# Nanobody substitutions against a Naegleria 2H phosphoesterase

The target is the Swiss Army Knife 2H phosphoesterase domain-containing protein from Naegleria, possibly a single domain of it.

Target sequence: MAPKHSSKIGKKTISSTLGQGELVFNGGYLGLSGEIVEIFCETFKPHIEKHVPKEYQKKKDDRDKSSHHHITLMLKEDVKKALEALPNVFPDFLPPNANAESLNIEHLLNVMAQNVNFSEIKCLGIGRQAKGSDETLFLVVEWPSANSFLQKVNATTRDFHITLGFKDKDIHGVAKNYTTLLK

Starting nanobody, numbered sequentially along its chain: QVQLVESGGGSVQAGGSLRLSCAASGTISSFLKMGWFRQAPGKEREGVAALFVKNGSAYYADSVKGRFTVSLDNAKNTVYLQMNSLKPEDTALYYCAAKDPSDTDYSQQDGYDYWGQGTQVTVSA

Computed backbone of the complex, before any changes:
Amino acid sequence: MAPKHSSKIGKKTISSTLGQGELVFNGGYLGLSGEIVEIFCETFKPHIEKHVPKEYQKKKDDRDKSSHHHITLMLKEDVKKALEALPNVFPDFLPPNANAESLNIEHLLNVMAQNVNFSEIKCLGIGRQAKGSDETLFLVVEWPSANSFLQKVNATTRDFHITLGFKDKDIHGVAKNYTTLLK
Amino acid sequence: QVQLVESGGGSVQAGGSLRLSCAASGTISSFLKMGWFRQAPGKEREGVAALFVKNGSAYYADSVKGRFTVSLDNAKNTVYLQMNSLKPEDTALYYCAAKDPSDTDYSQQDGYDYWGQGTQVTVSA
């Protein structure tokens, strides 16, 4: 039986040494946004302006309906898996006798806020992927405790990244890690 | 070495306003971001506001959103924190901080490299 509230939206404010941020589930994916993410875009801003065409950036902004950036942690299917895993993996962070049917997105966000390190996030620089005529540029992010959390809750571990822009559409299912760094 | 000096603190009644200033010895436009922090007695220091210098984007702690505004005057090389609708829980020592873009280690000192000495804000009921 699926968790009762797995499709609802939710958000949780995060404070770390990188600044203020929000964990947000919008019904399709769970991501991190805010100062915590934008600091990397500002850090690499001259390099981004040099390597990411403004038209590519506009395509990303049109897709996201925002000039703000995010790091995706889980797609909706992984959110469902995580909710189902929480009672067995993180019982001490849940109400007594909690089960998957009684848990919602707010429980998951609270567990993540307490068990993922939001100060360790590291940006390596601009990565690039191409497939056919498609091209995408992103910041490569390392976030070990987030992948450890994902693994514990039976979610897919990820090449964390911040999408900066793409020619026509983003490319999925390809590496977006240190092997993709420019120069 | 960069020095930051806060001013504008003082005592006000609840509902009042204050404007804090942070003067820098180095050129503020060379920093990645400027921040304001506060520490009440017996509490951990907490971030209040941040301003990315190049694009002017500002971020606030939930407890101060809508009441506080961070801003930059490049000509005066000064960052401001306008504090409106002050509450007794805003009572704290307020610090200005700056992040050097050349230091990519964000894990130390709440993610900032340079800190001022602080200015006291006291809000009476």

All structures and substitution effects here are inferred from computer predictions, not measured.

## The CDRs and the target's helical face

Round 1. What does p.Lys33Gln/p.Asn55Asp/p.Asp103Asn do to the starting nanobody?

Prediction: Affinity decreases sharply, and no reliable complex emerges. Originally, Lys33 in CDR1 forms a salt bridge with target Glu35 and rests against Ile39, Asn55 in CDR2 hydrogen-bonds to target Glu42, and Asp103 in CDR3 has no lasting contact. Losing a positive charge and adding a negative one beside glutamates could both hurt, but their effects cannot be separated.

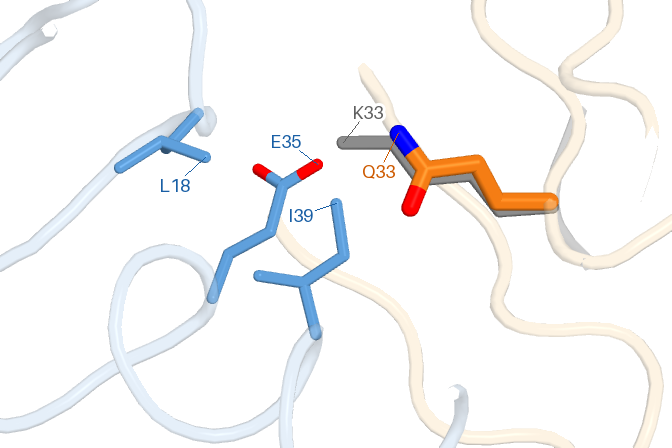
p.Lys33Gln overlaid on the earlier pose near target Leu18, Glu35 and Ile39, with the old side chain gray, the new one orange and target residues blue. Only one of the repeated predictions is pictured each time, with dashes for its possible hydrogen bonds; a bond that most other predictions lack is treated as absent in the text.

Round 2. How does p.Tyr106Phe, which removes a hydroxyl from CDR3, compare with the start?

Prediction: Affinity increases, making this the current lead. Tyr106 lies against target Leu18, Ile39 and Phe40 and hydrogen-bonds to Thr43. Phenylalanine gives up that bond and, in this model, the Phe40 contact, but keeps the other packing and a backbone hydrogen bond to target Thr17. A fully nonpolar ring may suit this hydrophobic patch better.

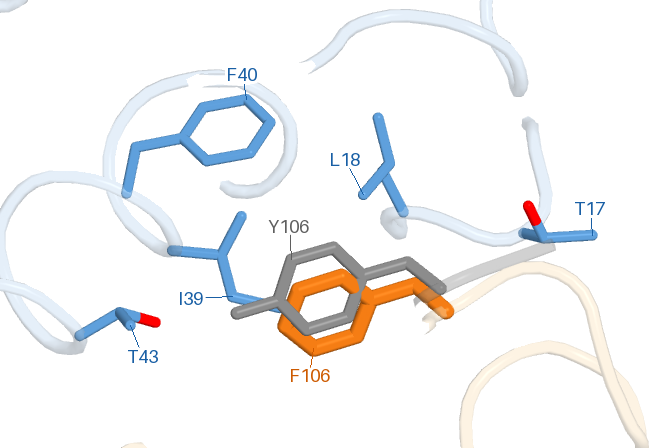
p.Tyr106Phe with target Thr17, Leu18, Ile39, Phe40 and Thr43.

Round 3. What happens next door with p.Ser107Asp?

Prediction: A large decrease in affinity follows. Ser107 only grazes target Thr17, and the aspartate variant cannot be placed with confidence. So faint a contact does not explain the loss.

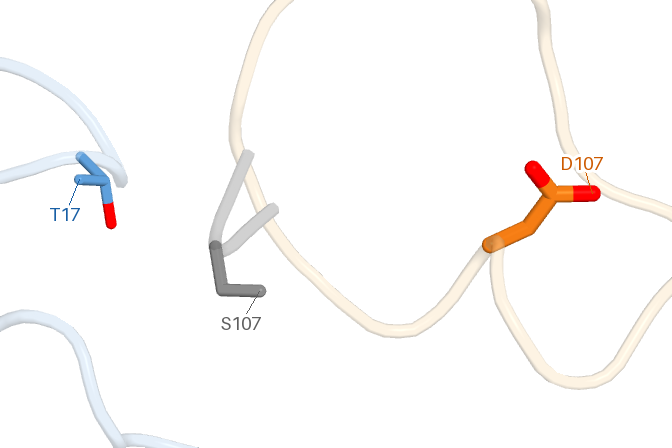
p.Ser107Asp overlaid on the earlier pose near target Thr17.

## CDR2, CDR3 and the target's loops

Round 4. What does a long, positive side chain in CDR2, p.Ser57Arg, do?

Prediction: Affinity increases greatly, and the variant becomes the current lead. Ser57 has no consistent partner. Arginine reaches target Glu38 to form a salt bridge, hydrogen-bonds to Ser67 and His68 in a target loop, and lies against His68. Its length and several hydrogen-bond donors probably let it engage helix and loop together.

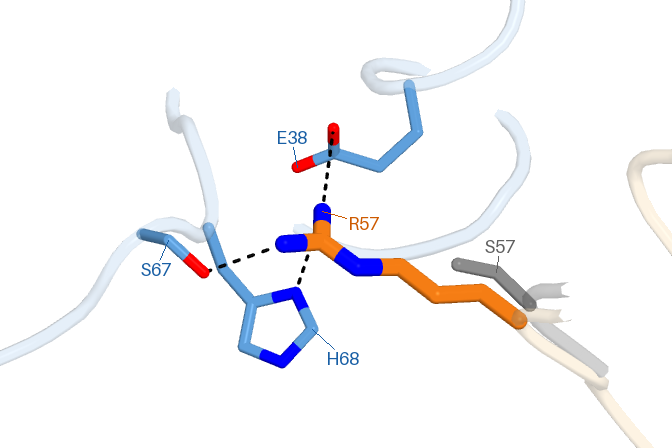
p.Ser57Arg with target Glu38, Ser67 and His68.

Round 5. How does p.Tyr59Trp/p.Phe106Tyr/p.Gly111Ser fare?

Prediction: The decrease in affinity is large, with no dependable pose. In the current lead, Tyr59 in CDR2 covers target Gly34 and Glu35, Phe106 occupies the hydrophobic patch, and Gly111 in CDR3 brushes target Thr17. Restoring tyrosine undoes an earlier gain, and tryptophan may crowd the helix, but no single cause is isolated.

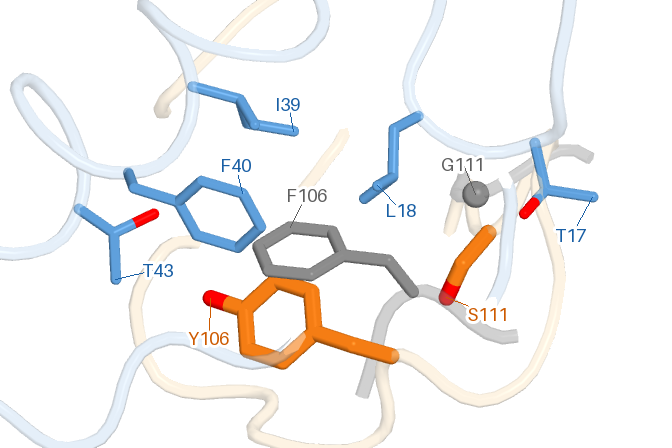
p.Phe106Tyr and p.Gly111Ser overlaid on the earlier pose near target Thr17, Leu18, Ile39, Phe40 and Thr43.

Round 6. And a hydrophobic side chain in CDR3, p.Ser107Leu?

Prediction: Affinity decreases steeply, and the binding mode becomes uncertain. Serine's light touch on target Thr17 again explains little. Since both aspartate and leucine fare poorly, the position may have little room for anything larger.

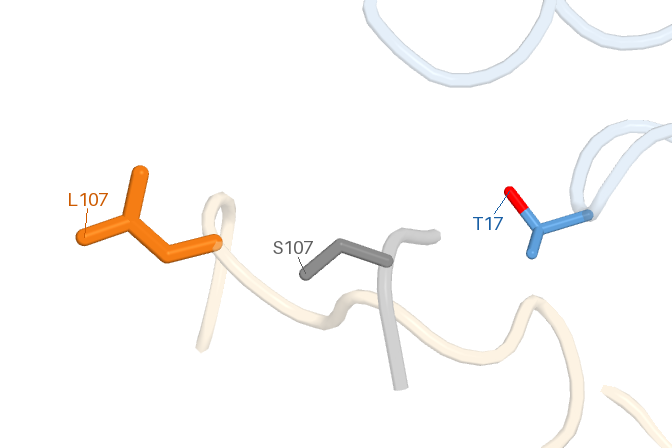
p.Ser107Leu overlaid on the earlier pose near target Thr17.

Round 7. What comes of p.Asp103Asn/p.Gln108Gly/p.Gly111Gln, all in CDR3?

Prediction: A large increase in affinity carries all three into the current lead. Asp103 and Gln108 have no stable contacts beforehand, and Gly111 only skims target Thr17. Now Asn103 grazes target Thr43, Gly108 forms a backbone-to-backbone hydrogen bond with target Ser119, and Gln111 hydrogen-bonds to the backbone of target Thr17 and Leu18.

Other nanobody residues adjust: Ser107 bonds to the backbone of target Glu120, Lys99 meets Ile39, Leu32 moves from Ile39 to Thr43, and Phe106 loses its backbone bond to Thr17. CDR3 appears to settle into a new arrangement, for which the three substitutions share the credit.

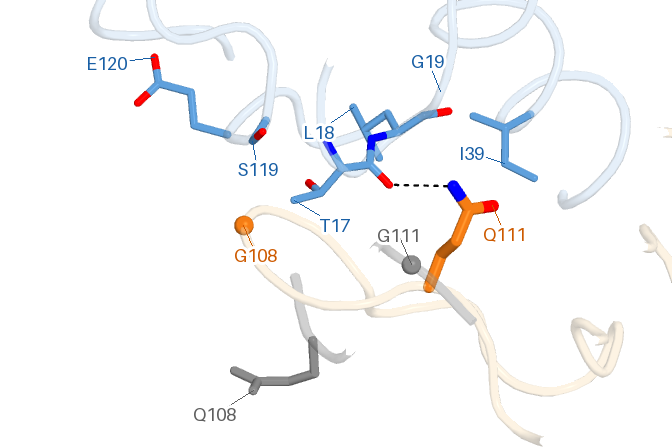
p.Gly111Gln and p.Gln108Gly with target Thr17, Leu18, Gly19, Ile39, Ser119 and Glu120.

Round 8. Where does p.Lys33Ile/p.Arg57Gly/p.Gln111Ala leave the interface?

Prediction: Affinity decreases by a wide margin. Ile33 still touches target Ile39 but cannot pair with Glu35. Gly57 loses all of arginine's contacts, and Ala111 merely brushes target Thr17 and Ile39, without glutamine's hydrogen bonds. Nanobody Gln109 gains a backbone bond to target Thr17, while Phe106 leaves Thr43 and Ser107 releases Ile121. The combined loss of polar anchors is the likely cause.

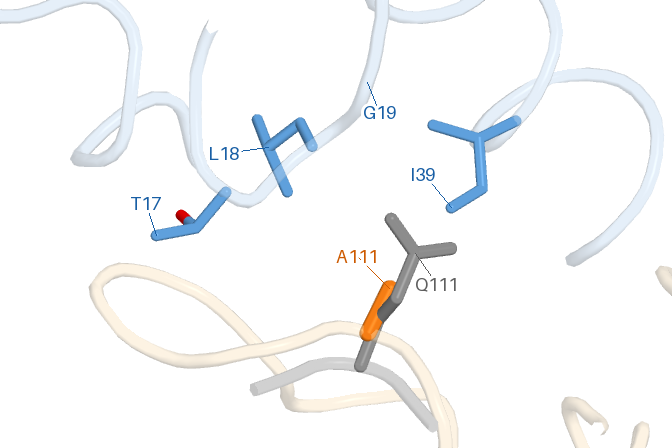
p.Gln111Ala with target Thr17, Leu18, Gly19 and Ile39.

## CDR3 near target Ser119, and the helix contacts

Round 9. What is the effect of a small side chain at position 108, p.Gly108Ser?

Prediction: Affinity decreases. The backbone bond from Gly108 to target Ser119 disappears, and Ser108 finds no replacement. Neighboring Ser107 also loses its hydrogen bonds to the backbone of target Glu120 and Ile121, and its packing against Lys122. Glycine may permit a backbone shape that serine disfavors.

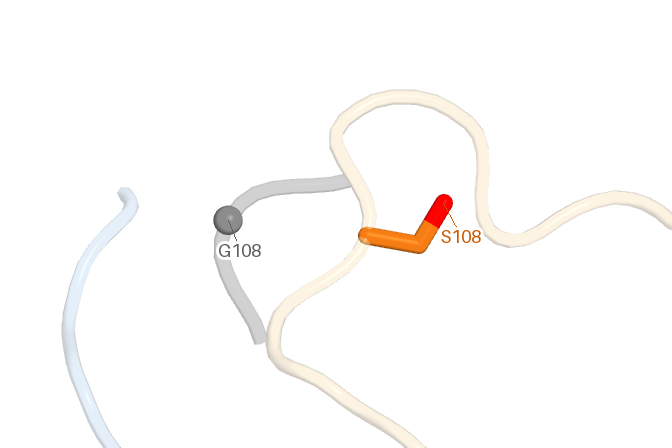
p.Gly108Ser, with the earlier nanobody overlaid on the new pose and no target residue close enough to draw.

Round 10. Does p.Gly108Leu behave differently?

Prediction: Here too, affinity decreases. Leu108 holds no lasting contact, and the same links from positions 107 and 108 to target residues 119–122 vanish. Nanobody Gln111 gains packing against target Leu18, apparently too little to compensate.

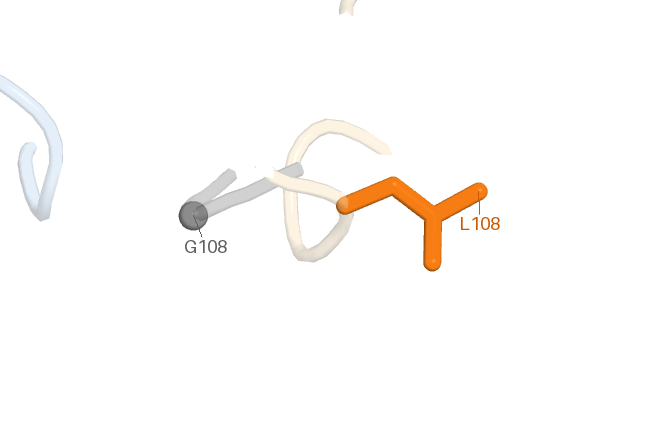
p.Gly108Leu, with the earlier nanobody overlaid on the new pose and no target residue within drawing range.

Round 11. How does a larger aromatic ring in CDR2, p.Phe52Trp, perform?

Prediction: Affinity shows a large decrease, and no convincing pose remains. Phe52 sits against four helical target residues: Glu35, Glu38, Ile39 and Glu42. A ring already so closely surrounded may have no space to grow.

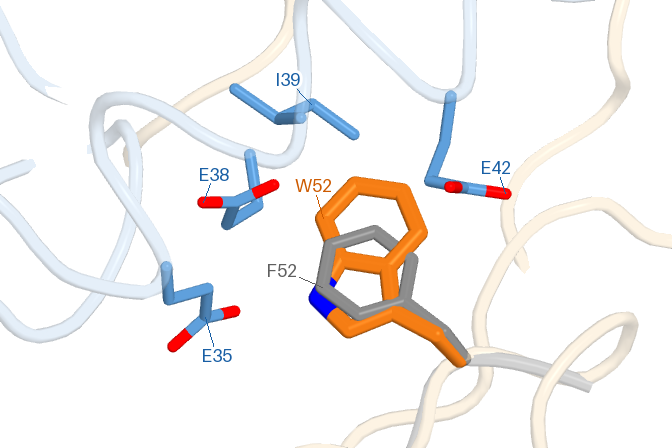
p.Phe52Trp overlaid on the earlier pose near target Glu35, Glu38, Ile39 and Glu42.

Round 12. What if a CDR3 side chain is removed, with p.Ser107Gly?

Prediction: The result is a steep decrease in affinity. Serine bonds to the backbone of target Glu120 and Ile121 and rests on Lys122, whereas glycine only grazes Thr17 and Leu18. Nanobody Gly108 switches its backbone bond from target Ser119 to Thr17, Gln111 loses its bond to Thr17, and Thr104 leaves Thr43. Smallness alone seems insufficient: serine's hydroxyl probably holds the loop in place.

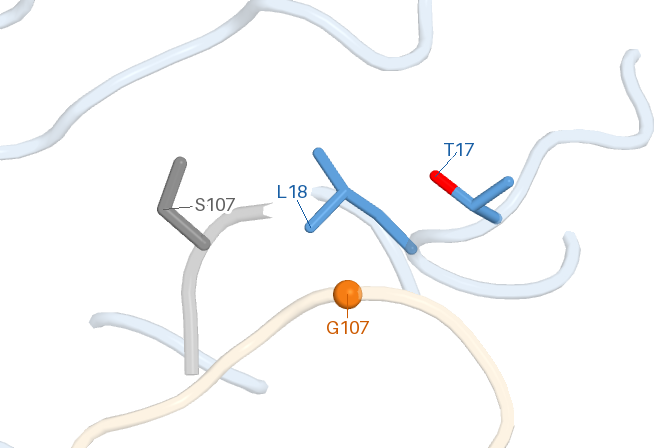
p.Ser107Gly near target Thr17 and Leu18, with the earlier nanobody overlaid on the new pose.

## The helical face and the CDR3 backbone

Round 13. How does the target respond to p.Lys33His in CDR1?

Prediction: Affinity decreases heavily, leaving no trustworthy complex. Lys33 pairs with target Glu35 and lies along Ile39. Histidine is shorter, stiffer and mostly uncharged at neutral pH, so it probably cannot sustain the salt bridge.

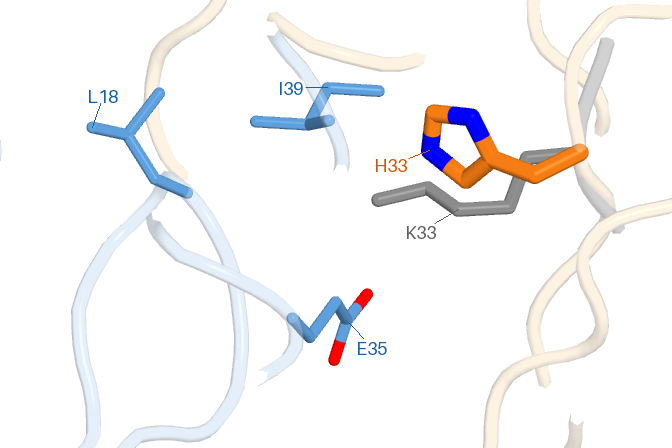
p.Lys33His overlaid on the earlier pose near target Leu18, Glu35 and Ile39.

Round 14. What about a shorter polar residue in CDR2, p.Asn55Ser?

Prediction: There is a decrease in affinity. Yet serine, like asparagine, hydrogen-bonds to target Glu42, and nanobody Arg57 gains a bond to the backbone of target Ser67. The contacts do not account for this outcome.

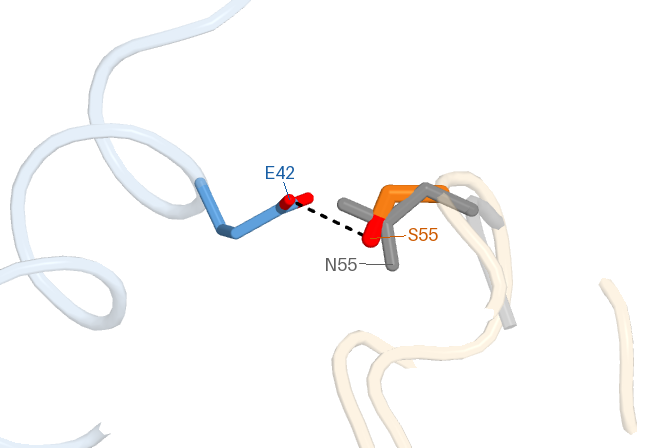
p.Asn55Ser with target Glu42.

Round 15. What follows from p.Lys33Arg/p.Phe52Pro/p.Tyr59Phe?

Prediction: Affinity undergoes a large decrease, and the pose is unresolved. All three original residues contact target Glu35. Arginine keeps the charge at 33, and phenylalanine keeps the ring at 59, but proline removes the broad packing of Phe52 and constrains the backbone. Proline is thus a plausible culprit, though it is not tested alone.

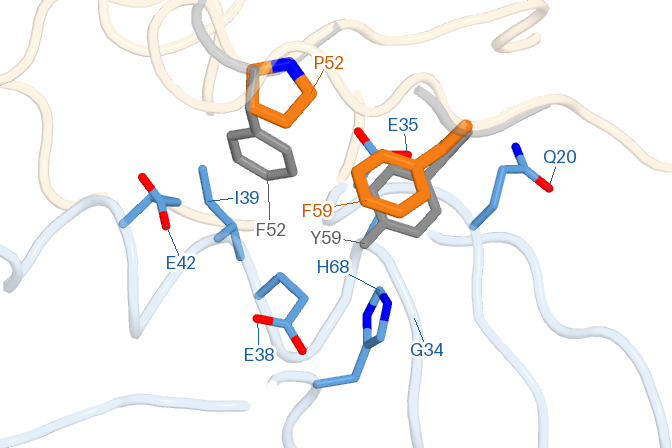
p.Tyr59Phe and p.Phe52Pro overlaid on the earlier pose near target Gln20, Gly34, Glu35, Glu38, Ile39, Glu42 and His68.

Round 16. How does p.Leu32Phe/p.Asn103Asp/p.Gly108Thr compare with the current lead?

Prediction: Affinity decreases sharply, with no credible placement. In the current lead, Leu32 in CDR1 rests on target Glu42 and Thr43, Asn103 grazes Thr43, and Gly108 bonds to Ser119. Replacing that glycine is costly in earlier rounds, and extra bulk at 32 or negative charge at 103 may add to the loss.

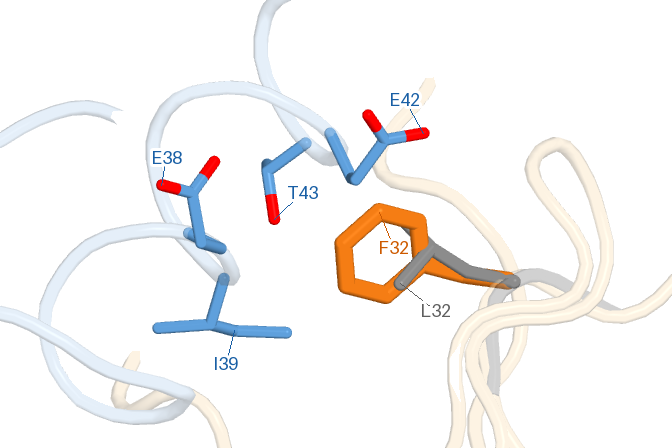
p.Leu32Phe overlaid on the earlier pose near target Glu38, Ile39, Glu42 and Thr43.

Round 17. What does an acidic side chain in CDR3, p.Gly108Asp, do?

Prediction: Affinity decreases. Asp108 loses the bond to target Ser119 and gains no stable partner, while Ser107 lets go of target Glu120, Ile121 and Lys122. Polar, hydrophobic and charged replacements share this pattern, suggesting that the loop depends on glycine's conformational freedom or lack of bulk.

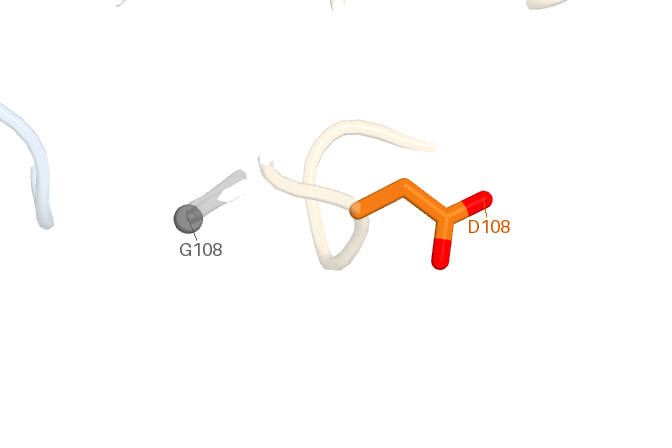
p.Gly108Asp, with the earlier nanobody overlaid on the new pose and no target residue near enough to show.

## What the target wants from a binder

The best design overall comes from round 7 and carries p.Ser57Arg/p.Asp103Asn/p.Tyr106Phe/p.Gln108Gly/p.Gly111Gln. Its interface is confidently modelled, and its predicted affinity is far higher than the start's.

Final nanobody: QVQLVESGGGSVQAGGSLRLSCAASGTISSFLKMGWFRQAPGKEREGVAALFVKNGRAYYADSVKGRFTVSLDNAKNTVYLQMNSLKPEDTALYYCAAKDPSNTDFSGQDQYDYWGQGTQVTVSA

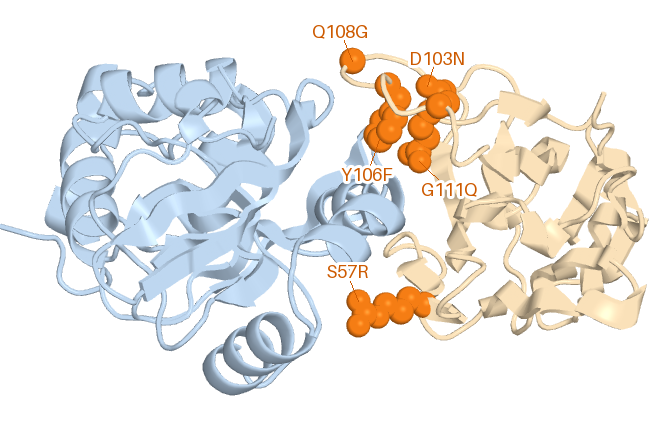
The whole final complex, with the target pale blue, the nanobody pale orange and side chains that differ from the start as orange spheres.

On the target's acidic helical face, the predictions favor long positive side chains: Lys33 for target Glu35, and Arg57 for target Glu38 and the Ser67–His68 loop. They prefer phenylalanine to tryptophan at nanobody position 52, and asparagine to serine at 55, opposite target Glu42. Nanobody Leu32 and Tyr59 add packing and framework Asp62 bonds to target Thr13, though none is tested alone.

In CDR3, they favor a nonpolar Phe106 against target Leu18, Ile39, Phe40 and Thr43. The small, hydroxyl-bearing Ser107 and flexible Gly108 engage the backbone of target residues 119–121, while Gln111, favored as part of a combination, reaches the backbone of target Thr17 and Leu18.

The predictions argue against removing the positive charges that face the glutamates, enlarging the ring at 52, restoring the hydroxyl at 106, or replacing either Ser107 or Gly108.